# A nanobody against a bacterial deaminase

An arginine on a surface loop marked this site on the target, a bacterial 2-iminobutanoate/2-iminopropanoate deaminase. The starting nanobody met it with a phenylalanine and a pair of aspartates. Every structure and binding effect described here was computed, and none was measured.

Target sequence: MKNIKITCKNAPKAIGPYSHAVEASGKLLFVSGQLPVDPKTNKFVARGIVEQTQQALMNAKAILKTAGYELTDICKTTVFLSDIQNFTAMNQVYAEILGEVNPARSAFEVANLPLGALVEIELIASK

Starting nanobody: QVQLQESGGGLVQAGGSLRLSCTASGRTSSLFSMGWFRQAPGKEREFVATVYWKVDETDYADSVKGRFTISRDNAKNTVYLQMNSLKPEDTAVYYCAAKGLLSTRGPDEYDYWGQGTQVTVSS

Backbone model:
């Protein structure tokens, strides 16, 4: 069934490419956290946050496609950053790809990511 | 579909400068990045520099940092590569390339390519 975005006027306003909540009742797909690894070479993308964010999201998109889902089916994302100062650049790429979808989202800094990555993104889709 | 038109290549003495330009036409609203690659005779094509359309960032290969500057003019859908302090090792065919926002290609594989422009740096 369709994902339903929830807005709560009694909560702080969403000031980014996300919703307060997303109600999902369809068949769930859990996508493992995606590191910025080039799927053709199976090598880490040793580039900056912009390339790494785009690669991680495209890896997730490819997995969605394999399972018969689309980006518009995403209801929840979690963005792990190795450095919170990368948030703005990460968010700009994220907004270009998912800003029309507006999943529920958490984004925060962690101590380390595998491969020395700057970003890892996991997500849940429902349809 | 995006078409790329390069210009500005040529012959220059070591230590000199050249400015390359690349203009995009067609469905440019979906672009993520535009940049430059180069290929010297007998070598693999290598990344030089890129600029992002919607994000205020640039990226450079280590071999050109401090000597080359990439910039963009969004109104003209054009990127420029200012190449200073040129060395004979910079001699190559320079290719403009562009990548779409939803491309599944890796960082060194772009969706659209220009024909290339020869840069020759004489000693």
């Amino acid at each position: 069934m369709k994902n339903i975005k929830i807005t709560c006027k009694n909560a702080p306003k969403a000031i980014g490419p996300y919703s307060h909540a997303v109600e999902a009742s369809g068949k769930l797909l859990f996508v493992s956290g995606q590191l910025p690894v080039d799927p053709k070479t199976n090598k880490f993308v040793a580039r900056g946050i912009v390339e790494q964010t785009q690669q991680a999201l495209m890896n997730a998109k490819a997995i969605l496609k394999t399972a018969g889902y689309e980006l518009t089916d995403i209801c929840k994302t979690t963005v792990f950053l190795s450095d919170i100062q990368n948030f703005t650049a990460m968010n700009q790429v994220y907004a270009e790809i998912l800003g029309e979808v507006n999943p529920a989202r958490s984004a925060f800094e962690v101590a380390n990511l595998p491969l020395g990555a700057l970003v890892e993104i996991e997500l849940i889709a429902s349809k | 579909q995006v078409q790329l038109q390069e210009s500005g290549g040529g012959l220059v003495q070591a230590g000199g400068s050249l400015r390359l330009s690349c203009t995009a036409s067609g469905r440019t609203s979906s672009l993520f990045s535009m940049g430059w690659f180069r290929q010297a005779p007998g070598k693999e094509r290598e990344f030089v520099a890129t600029v992002y359309w919607k994000v205020d960032e640039t990226d450079y290969a280590d071999s050109v940092k401090g000597r080359f500057t990439i910039s963009r003019d969004n109104a003209k859908n054009t990127v420029y590569l200012q190449m200073n302090s040129l060395k004979p090792e910079d001699t190559a065919v320079y290719y403009c390339a562009a990548k779409g926002l939803l491309s599944t290609r890796g960082p060194d594989e772009y969706d659209y390519w220009g024909q290339g422009t020869q840069v020759t740096v004489s000693s």

Numbering runs sequentially along each chain and follows no antibody scheme. That arginine was target Arg47, and its binder partners were Phe47, Asp59 and Asp108. Nearby, binder Phe32 of CDR1 and Tyr52 of CDR2 rested against target Val50, on a helix. In CDR3, binder Leu101 and Leu102 covered target Ile97, while the loop's backbone hydrogen-bonded to target Gln54. Each trial started from the best design so far, which I call the template.

## CDR3 and the edge of CDR2

The first trial combined L102F and P107A in CDR3. Binder Leu102 had lain against target Met58 and Ile97, and binder Pro107 against target Asp38 and Val45. The bottom line was improved predicted binding, and the variant became the template. Phe102 kept the leucine's partners and also reached target Lys61 and Leu71, while the Ala107 backbone hydrogen-bonded to target Arg47. The ring may have filled the helical patch better, or losing proline may have let the loop settle; the trial did not separate these effects.

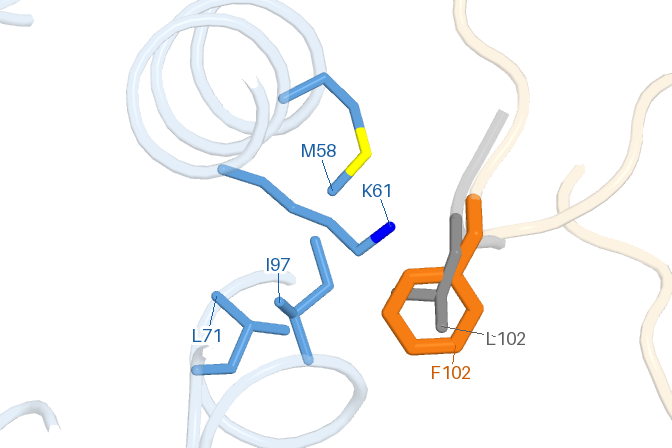
L102F beside target Met58, Lys61, Leu71 and Ile97, with the old side chain gray, the new one orange and target residues blue. Here and below, any dashes link polar atoms that lie close in one sampled model; a bond that most other predictions lack is treated as absent in the text.

Next, T104Y replaced a CDR3 threonine that only grazed target Lys40. The change was expected to leave binding about as it was, and it was not kept. The tyrosine did lie against target Met58, Lys61 and Ala62, with a hydrogen bond to Lys61. Those added contacts brought no evident advantage, perhaps because positioning the larger side chain cost as much as it returned.

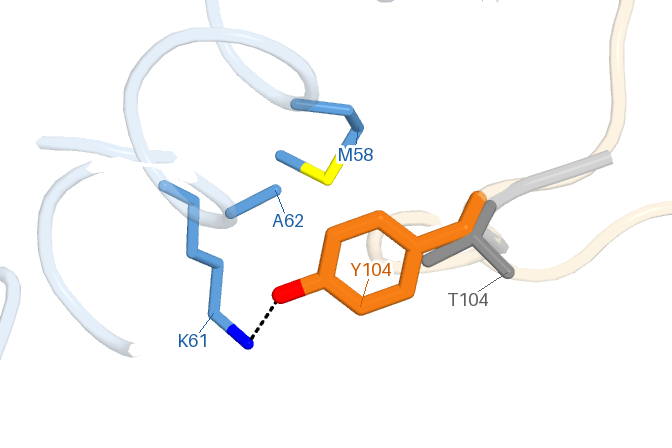
T104Y with target Met58, Lys61 and Ala62.

E57I and D108Y came together. Binder Glu57 in CDR2 had rested on target Val50 and Ala89, and binder Asp108 in CDR3 had formed a salt bridge with target Arg47. In modelled binding, the variant underperformed the template. Ile57 scarcely reached the glutamate's partners, Tyr108 lay against the arginine without pairing with its charge, and binder Asp56 lost a backbone hydrogen bond to target Gln92. The missing salt bridge was a plausible cause, though either change could have contributed.

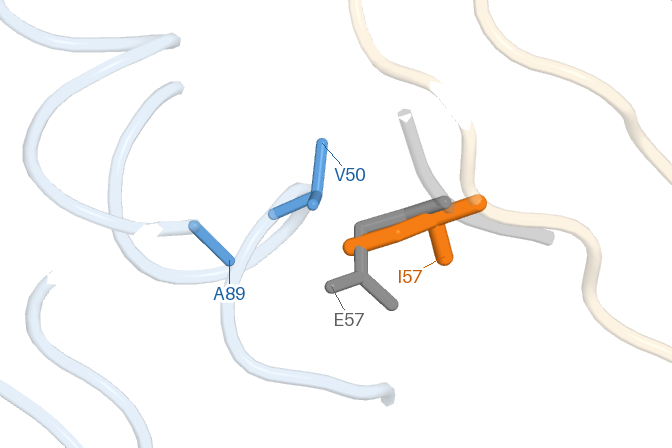
E57I with target Val50 and Ala89.

D56N and Y110W altered the CDR2 aspartate whose backbone bonded to target Gln92 and a CDR3 tyrosine that brushed target Arg47 and Glu51. In the prediction, this variant looked like a better binder than the template, and both changes were carried forward. Neither new side chain made more than glancing contact. Elsewhere, binder Asp59 traded its salt bridge to target Arg47 for a hydrogen bond to the target Gly48 backbone, while binder Lys99 and the Ala107 backbone gained hydrogen bonds to target Gln54 and Asp38, respectively. I suspect an indirect benefit from the way the loops sat.

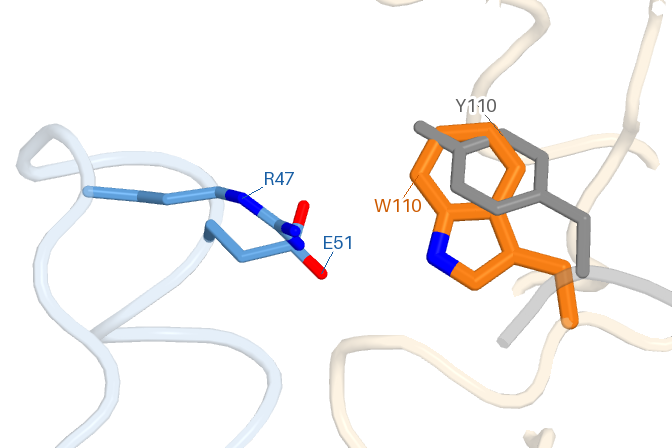
Y110W with target Arg47 and Glu51.

E57R and D108F returned to the binder glutamate on target Val50 and Ala89 and the binder aspartate paired with target Arg47. Introducing them lowered predicted affinity sharply. Arg57 retained the glutamate's contacts, but Phe108 left the target arginine and merely skimmed target Asp38, and binder Asp59 lost its new hydrogen bond. Removing acidic groups and adding a positive charge probably suited this arginine-bearing site poorly.

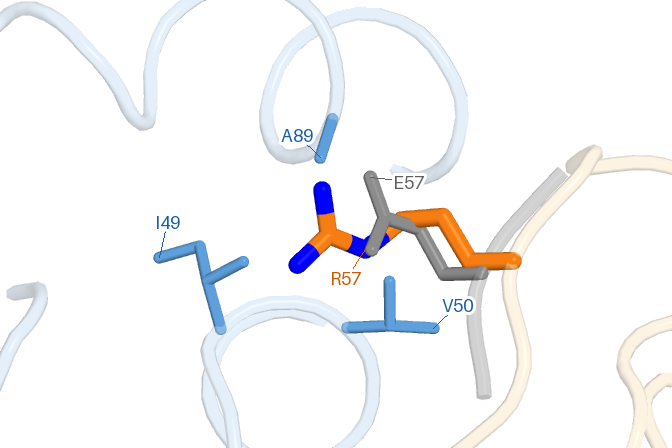
E57R with target Ile49, Val50 and Ala89.

## The helical surface from Val50 to Ile97

Y52R changed the CDR2 tyrosine that covered target Val50 and hydrogen-bonded to target Glu51. The computed consequence for complex formation was a large loss. The variant could not be placed reliably, so there were no new contacts to interpret. Arginine might in principle have paired with the glutamate, but its flexible, charged side chain was probably a poor substitute for a ring over valine.

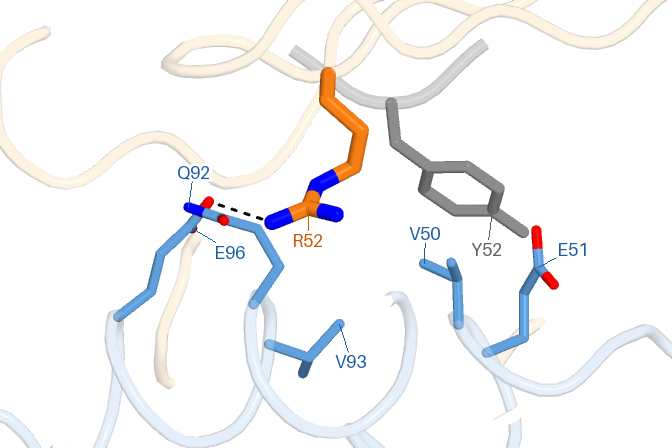
Y52R with target Val50, Glu51, Gln92, Val93 and Glu96.

F32L was tried with the reversion A107P. Binder Phe32 had contacted target Val50, Gln54 and Val93, while binder Ala107 touched target Val45 and made backbone hydrogen bonds to target Asp38 and Arg47. The predicted result was poorer binding. Leu32 no longer reached Val93, and Pro107 lay against the target loop but gave up the bond to Asp38. A smaller side chain at 32 and the loss of the backbone NH at 107 could each have mattered.

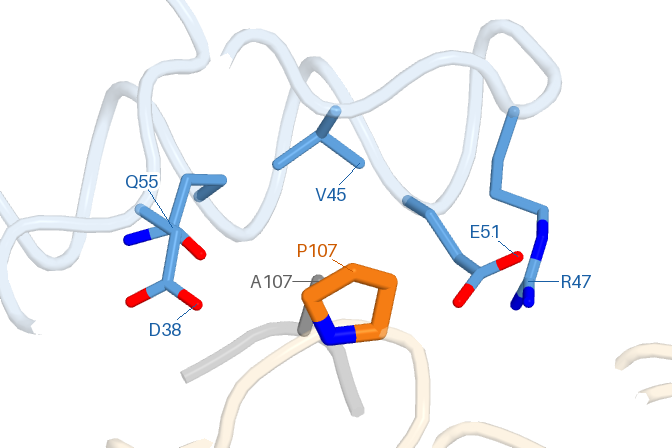
A107P with target Asp38, Val45 and Arg47 among the residues drawn.

L101F and F102L swapped neighbouring CDR3 side chains. Binder Leu101 had rested on target Glu96 and Ile97 with its backbone bonded to target Gln54, and binder Phe102 had spanned target Met58, Lys61, Leu71 and Ile97. The swap was expected to weaken binding greatly. Phe101 kept the side-chain contacts but lost the hydrogen bond, and Leu102 hardly met its patch. The composition was unchanged, so the placement of the bulk apparently mattered.

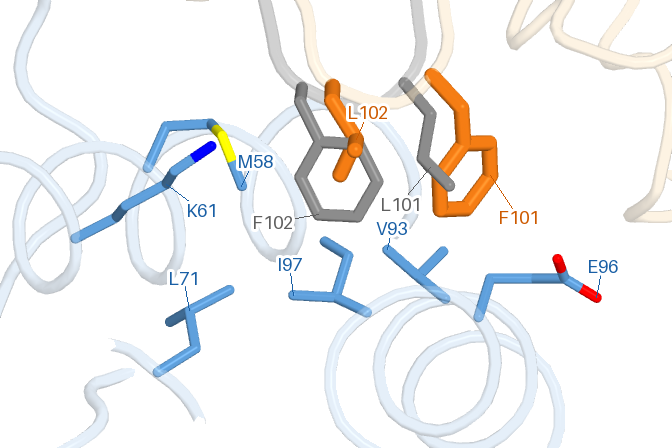
L101F and F102L with target Met58, Lys61, Leu71, Val93, Glu96 and Ile97.

F102H and G106K replaced that same binder phenylalanine on the target's Met58 patch and a CDR3 glycine lightly touching target Asp38 and Lys40. The variant's computed binding fell far below the template's, and no dependable arrangement of the complex emerged. Histidine may have been too polar for the patch, or lysine may have disturbed a turn that relied on glycine.

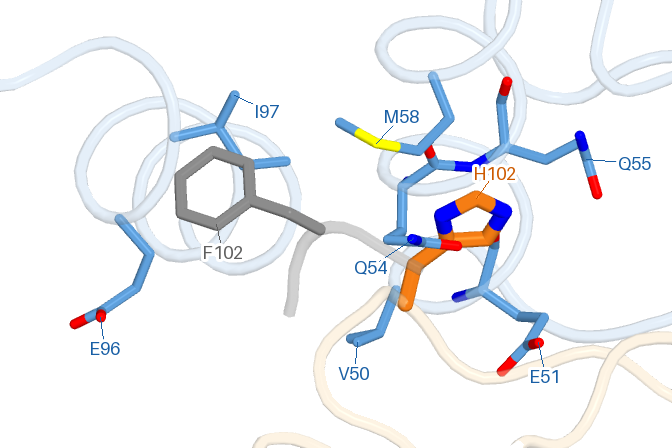
F102H laid onto the template's pose, with target residues including Gln54, Met58 and Ile97.

## CDR1, CDR2 and the region around Glu51

W53R changed a CDR2 tryptophan that had no persistent contact with the target. The modelled variant looked like a better binder and became the template. Arg53 made no lasting contact either, although binder Val55 now reached target Ala89. A small shift in CDR2 was possible, but the contacts did not really explain the gain.

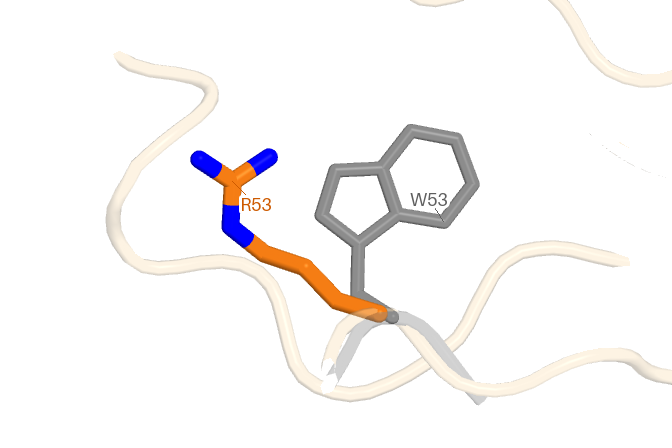
W53R, with no target residue near enough to be drawn.

F32L appeared again, now with A107K. Binder Phe32 had sat on target Val50, Gln54 and Val93, and binder Ala107 on target Val45 with a backbone bond to target Arg47. Introducing the pair lowered computed affinity steeply. Leu32 again fell short of Val93, and Lys107 kept the backbone bond but brought a positive charge close to the arginine. Binder Tyr52 and Lys99 also lost their polar links to target Glu51. Charge repulsion probably compounded the poorer packing.

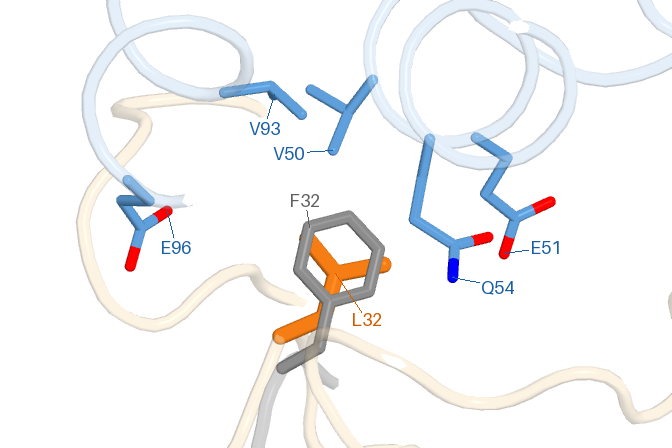
F32L with target Val50, Glu51, Gln54, Val93 and Glu96.

M34V and Y52F changed a CDR1 methionine with no regular target contact and the binder tyrosine that lay on target Val50 and bonded to target Glu51. The predicted effect on complex formation was a gain, and both entered the template. Phe52 lay against Val50 and Glu51, while Val34 stayed out of contact. The gain came even though binder Lys99 lost its salt bridge to Glu51 and binder Asp59 sat close to that like charge. The tyrosine hydroxyl thus seemed dispensable, though neither change could be credited alone.

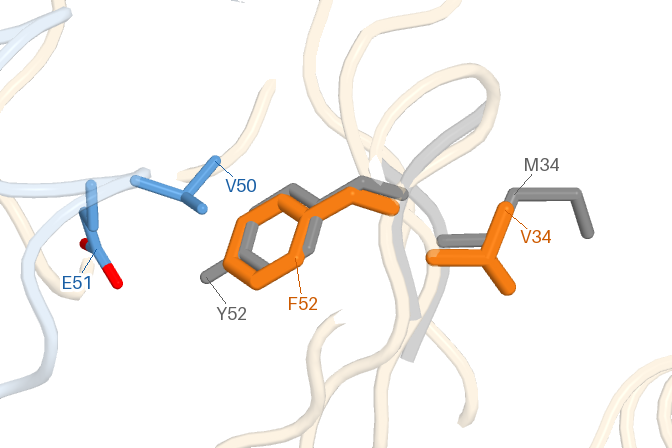
Y52F and M34V with target Val50 and Glu51.

F52L then removed the binder ring lying on target Val50 and Glu51. The prediction came down to much poorer binding, with no trustworthy placement of the nanobody. Taken with the arginine variant, this suggested that position 52 needed a broad aromatic face and that hydrophobicity alone was insufficient.

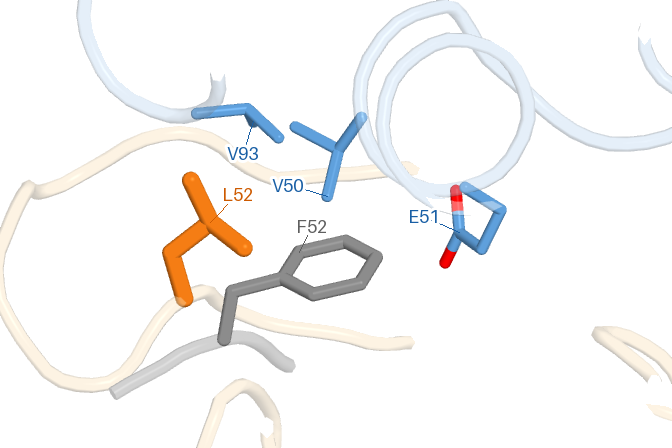
F52L with target Val50, Glu51 and Val93.

## Gln54 and the surrounding helices

K99T shortened the CDR3 lysine that hydrogen-bonded to target Gln54. It was expected to weaken binding severely, and the geometry of the complex became uncertain. Threonine can form hydrogen bonds too, but it was probably too short to span this gap.

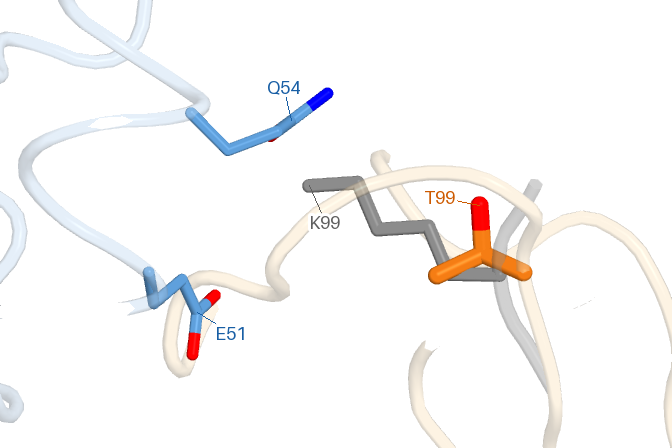
K99T laid onto the template's pose, with target Glu51 and Gln54.

F32D and D108N altered the binder ring that by now touched target Val50, Glu51, Gln54 and Val93, along with the binder's salt bridge to target Arg47. In predicted binding, the variant trailed the template by a wide margin and had no well-defined bound position. Aspartate would have put charge against the valines, and asparagine would have removed the arginine's countercharge. Either could have been costly.

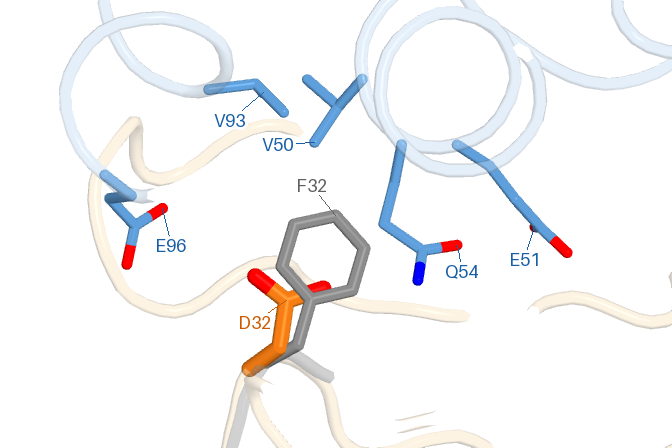
F32D laid onto the template's pose, with target Val50, Glu51, Gln54, Val93 and Glu96.

F32E and F52E replaced both binder rings that shared target Val50 and Glu51. By computation, this looked like a far worse binder than the template, and its contacts could not be assigned with confidence. Burying carboxylates on a nonpolar surface beside a target glutamate would likely have incurred both desolvation and repulsion.

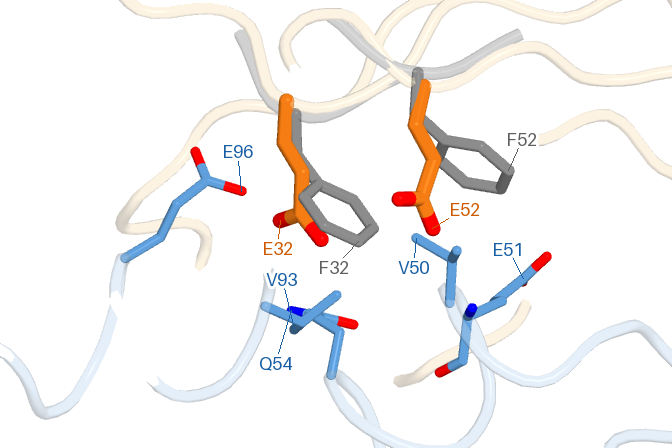
F32E and F52E laid onto the template's pose, with target Val50, Glu51, Gln54, Val93 and Glu96.

L101Y enlarged the CDR3 leucine that rested on target Glu96 and Ile97 and bonded through its backbone to target Gln54. Introducing it cut predicted affinity heavily and left the binding mode unresolved. As with phenylalanine in the earlier swap, a ring may have been too bulky to let the backbone sit against Gln54.

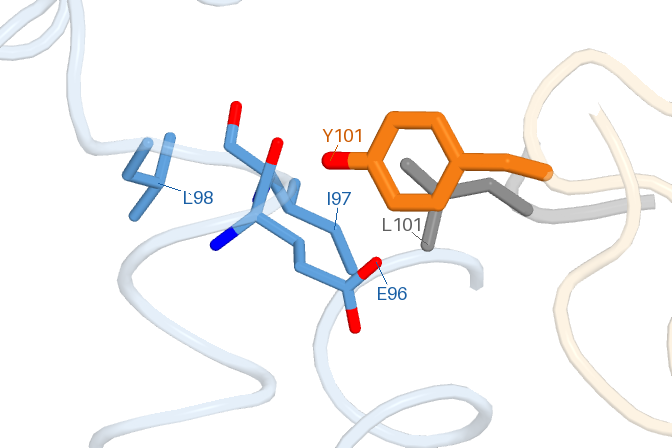
L101Y laid onto the template's pose, with target Glu96, Ile97 and Leu98.

F52Y and E57P both fell in CDR2, where Phe52 had contacted target Val50 and Glu51, and Glu57 had contacted target Val50 and Ala89. The modelled consequence for the complex was a large loss. Both positions kept those partners, and binder Tyr52 and Lys99 regained their hydrogen bond and salt bridge to Glu51. However, binder Phe102 lost target Ile97, and binder Ala107 lost its bond to target Asp38. Since tyrosine had served in earlier templates, I suspect that proline strained the loop, but it was not tested alone.

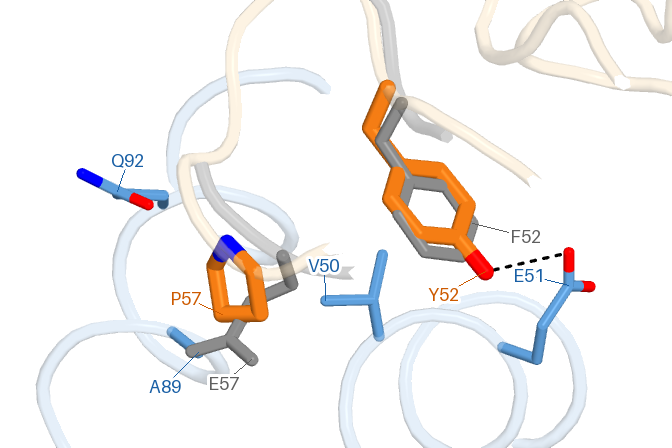
E57P and F52Y with target Val50, Glu51, Ala89 and Gln92.

## The whole interface

The best design carried M34V, Y52F, W53R, D56N, L102F, P107A and Y110W. Its predicted binding was far better than that of the starting nanobody, and its interface was modelled with confidence.

Final nanobody: QVQLQESGGGLVQAGGSLRLSCTASGRTSSLFSVGWFRQAPGKEREFVATVFRKVNETDYADSVKGRFTISRDNAKNTVYLQMNSLKPEDTAVYYCAAKGLFSTRGADEWDYWGQGTQVTVSS

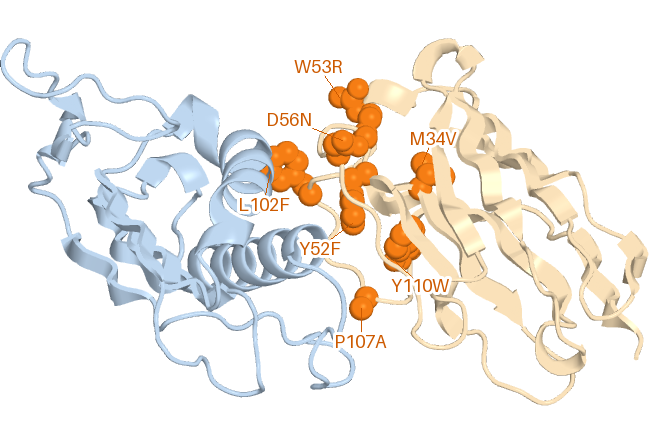
The final complex, with the target pale blue, the binder pale orange and the side chains that differ from the start shown as orange spheres.

Against the target's helices, the predictions favored nonpolar side chains of particular shapes: phenylalanine at binder position 32 and an aromatic ring at 52 around target Val50, leucine at 101 on target Ile97, and phenylalanine at 102 across target Met58 and Lys61. Target Gln54 was best served by the long binder Lys99 and the backbone of binder residues 101 and 103. At the target's Arg47 loop, the favored designs had a small alanine at 107, with its backbone free to hydrogen-bond, and a negative charge at 108. Changes with little direct contact, such as W53R, were also worth trying.

The predictions disfavored variants with charged or smaller side chains at binder positions 32 and 52, rings at 101, a short residue at 99, lysine at 107, proline at 57 or 107, or no acid at 108, although several of these were seen only in paired changes. Overall, they favored preserving the fit on the helices and the charge pair with target Arg47 over simply adding contacts.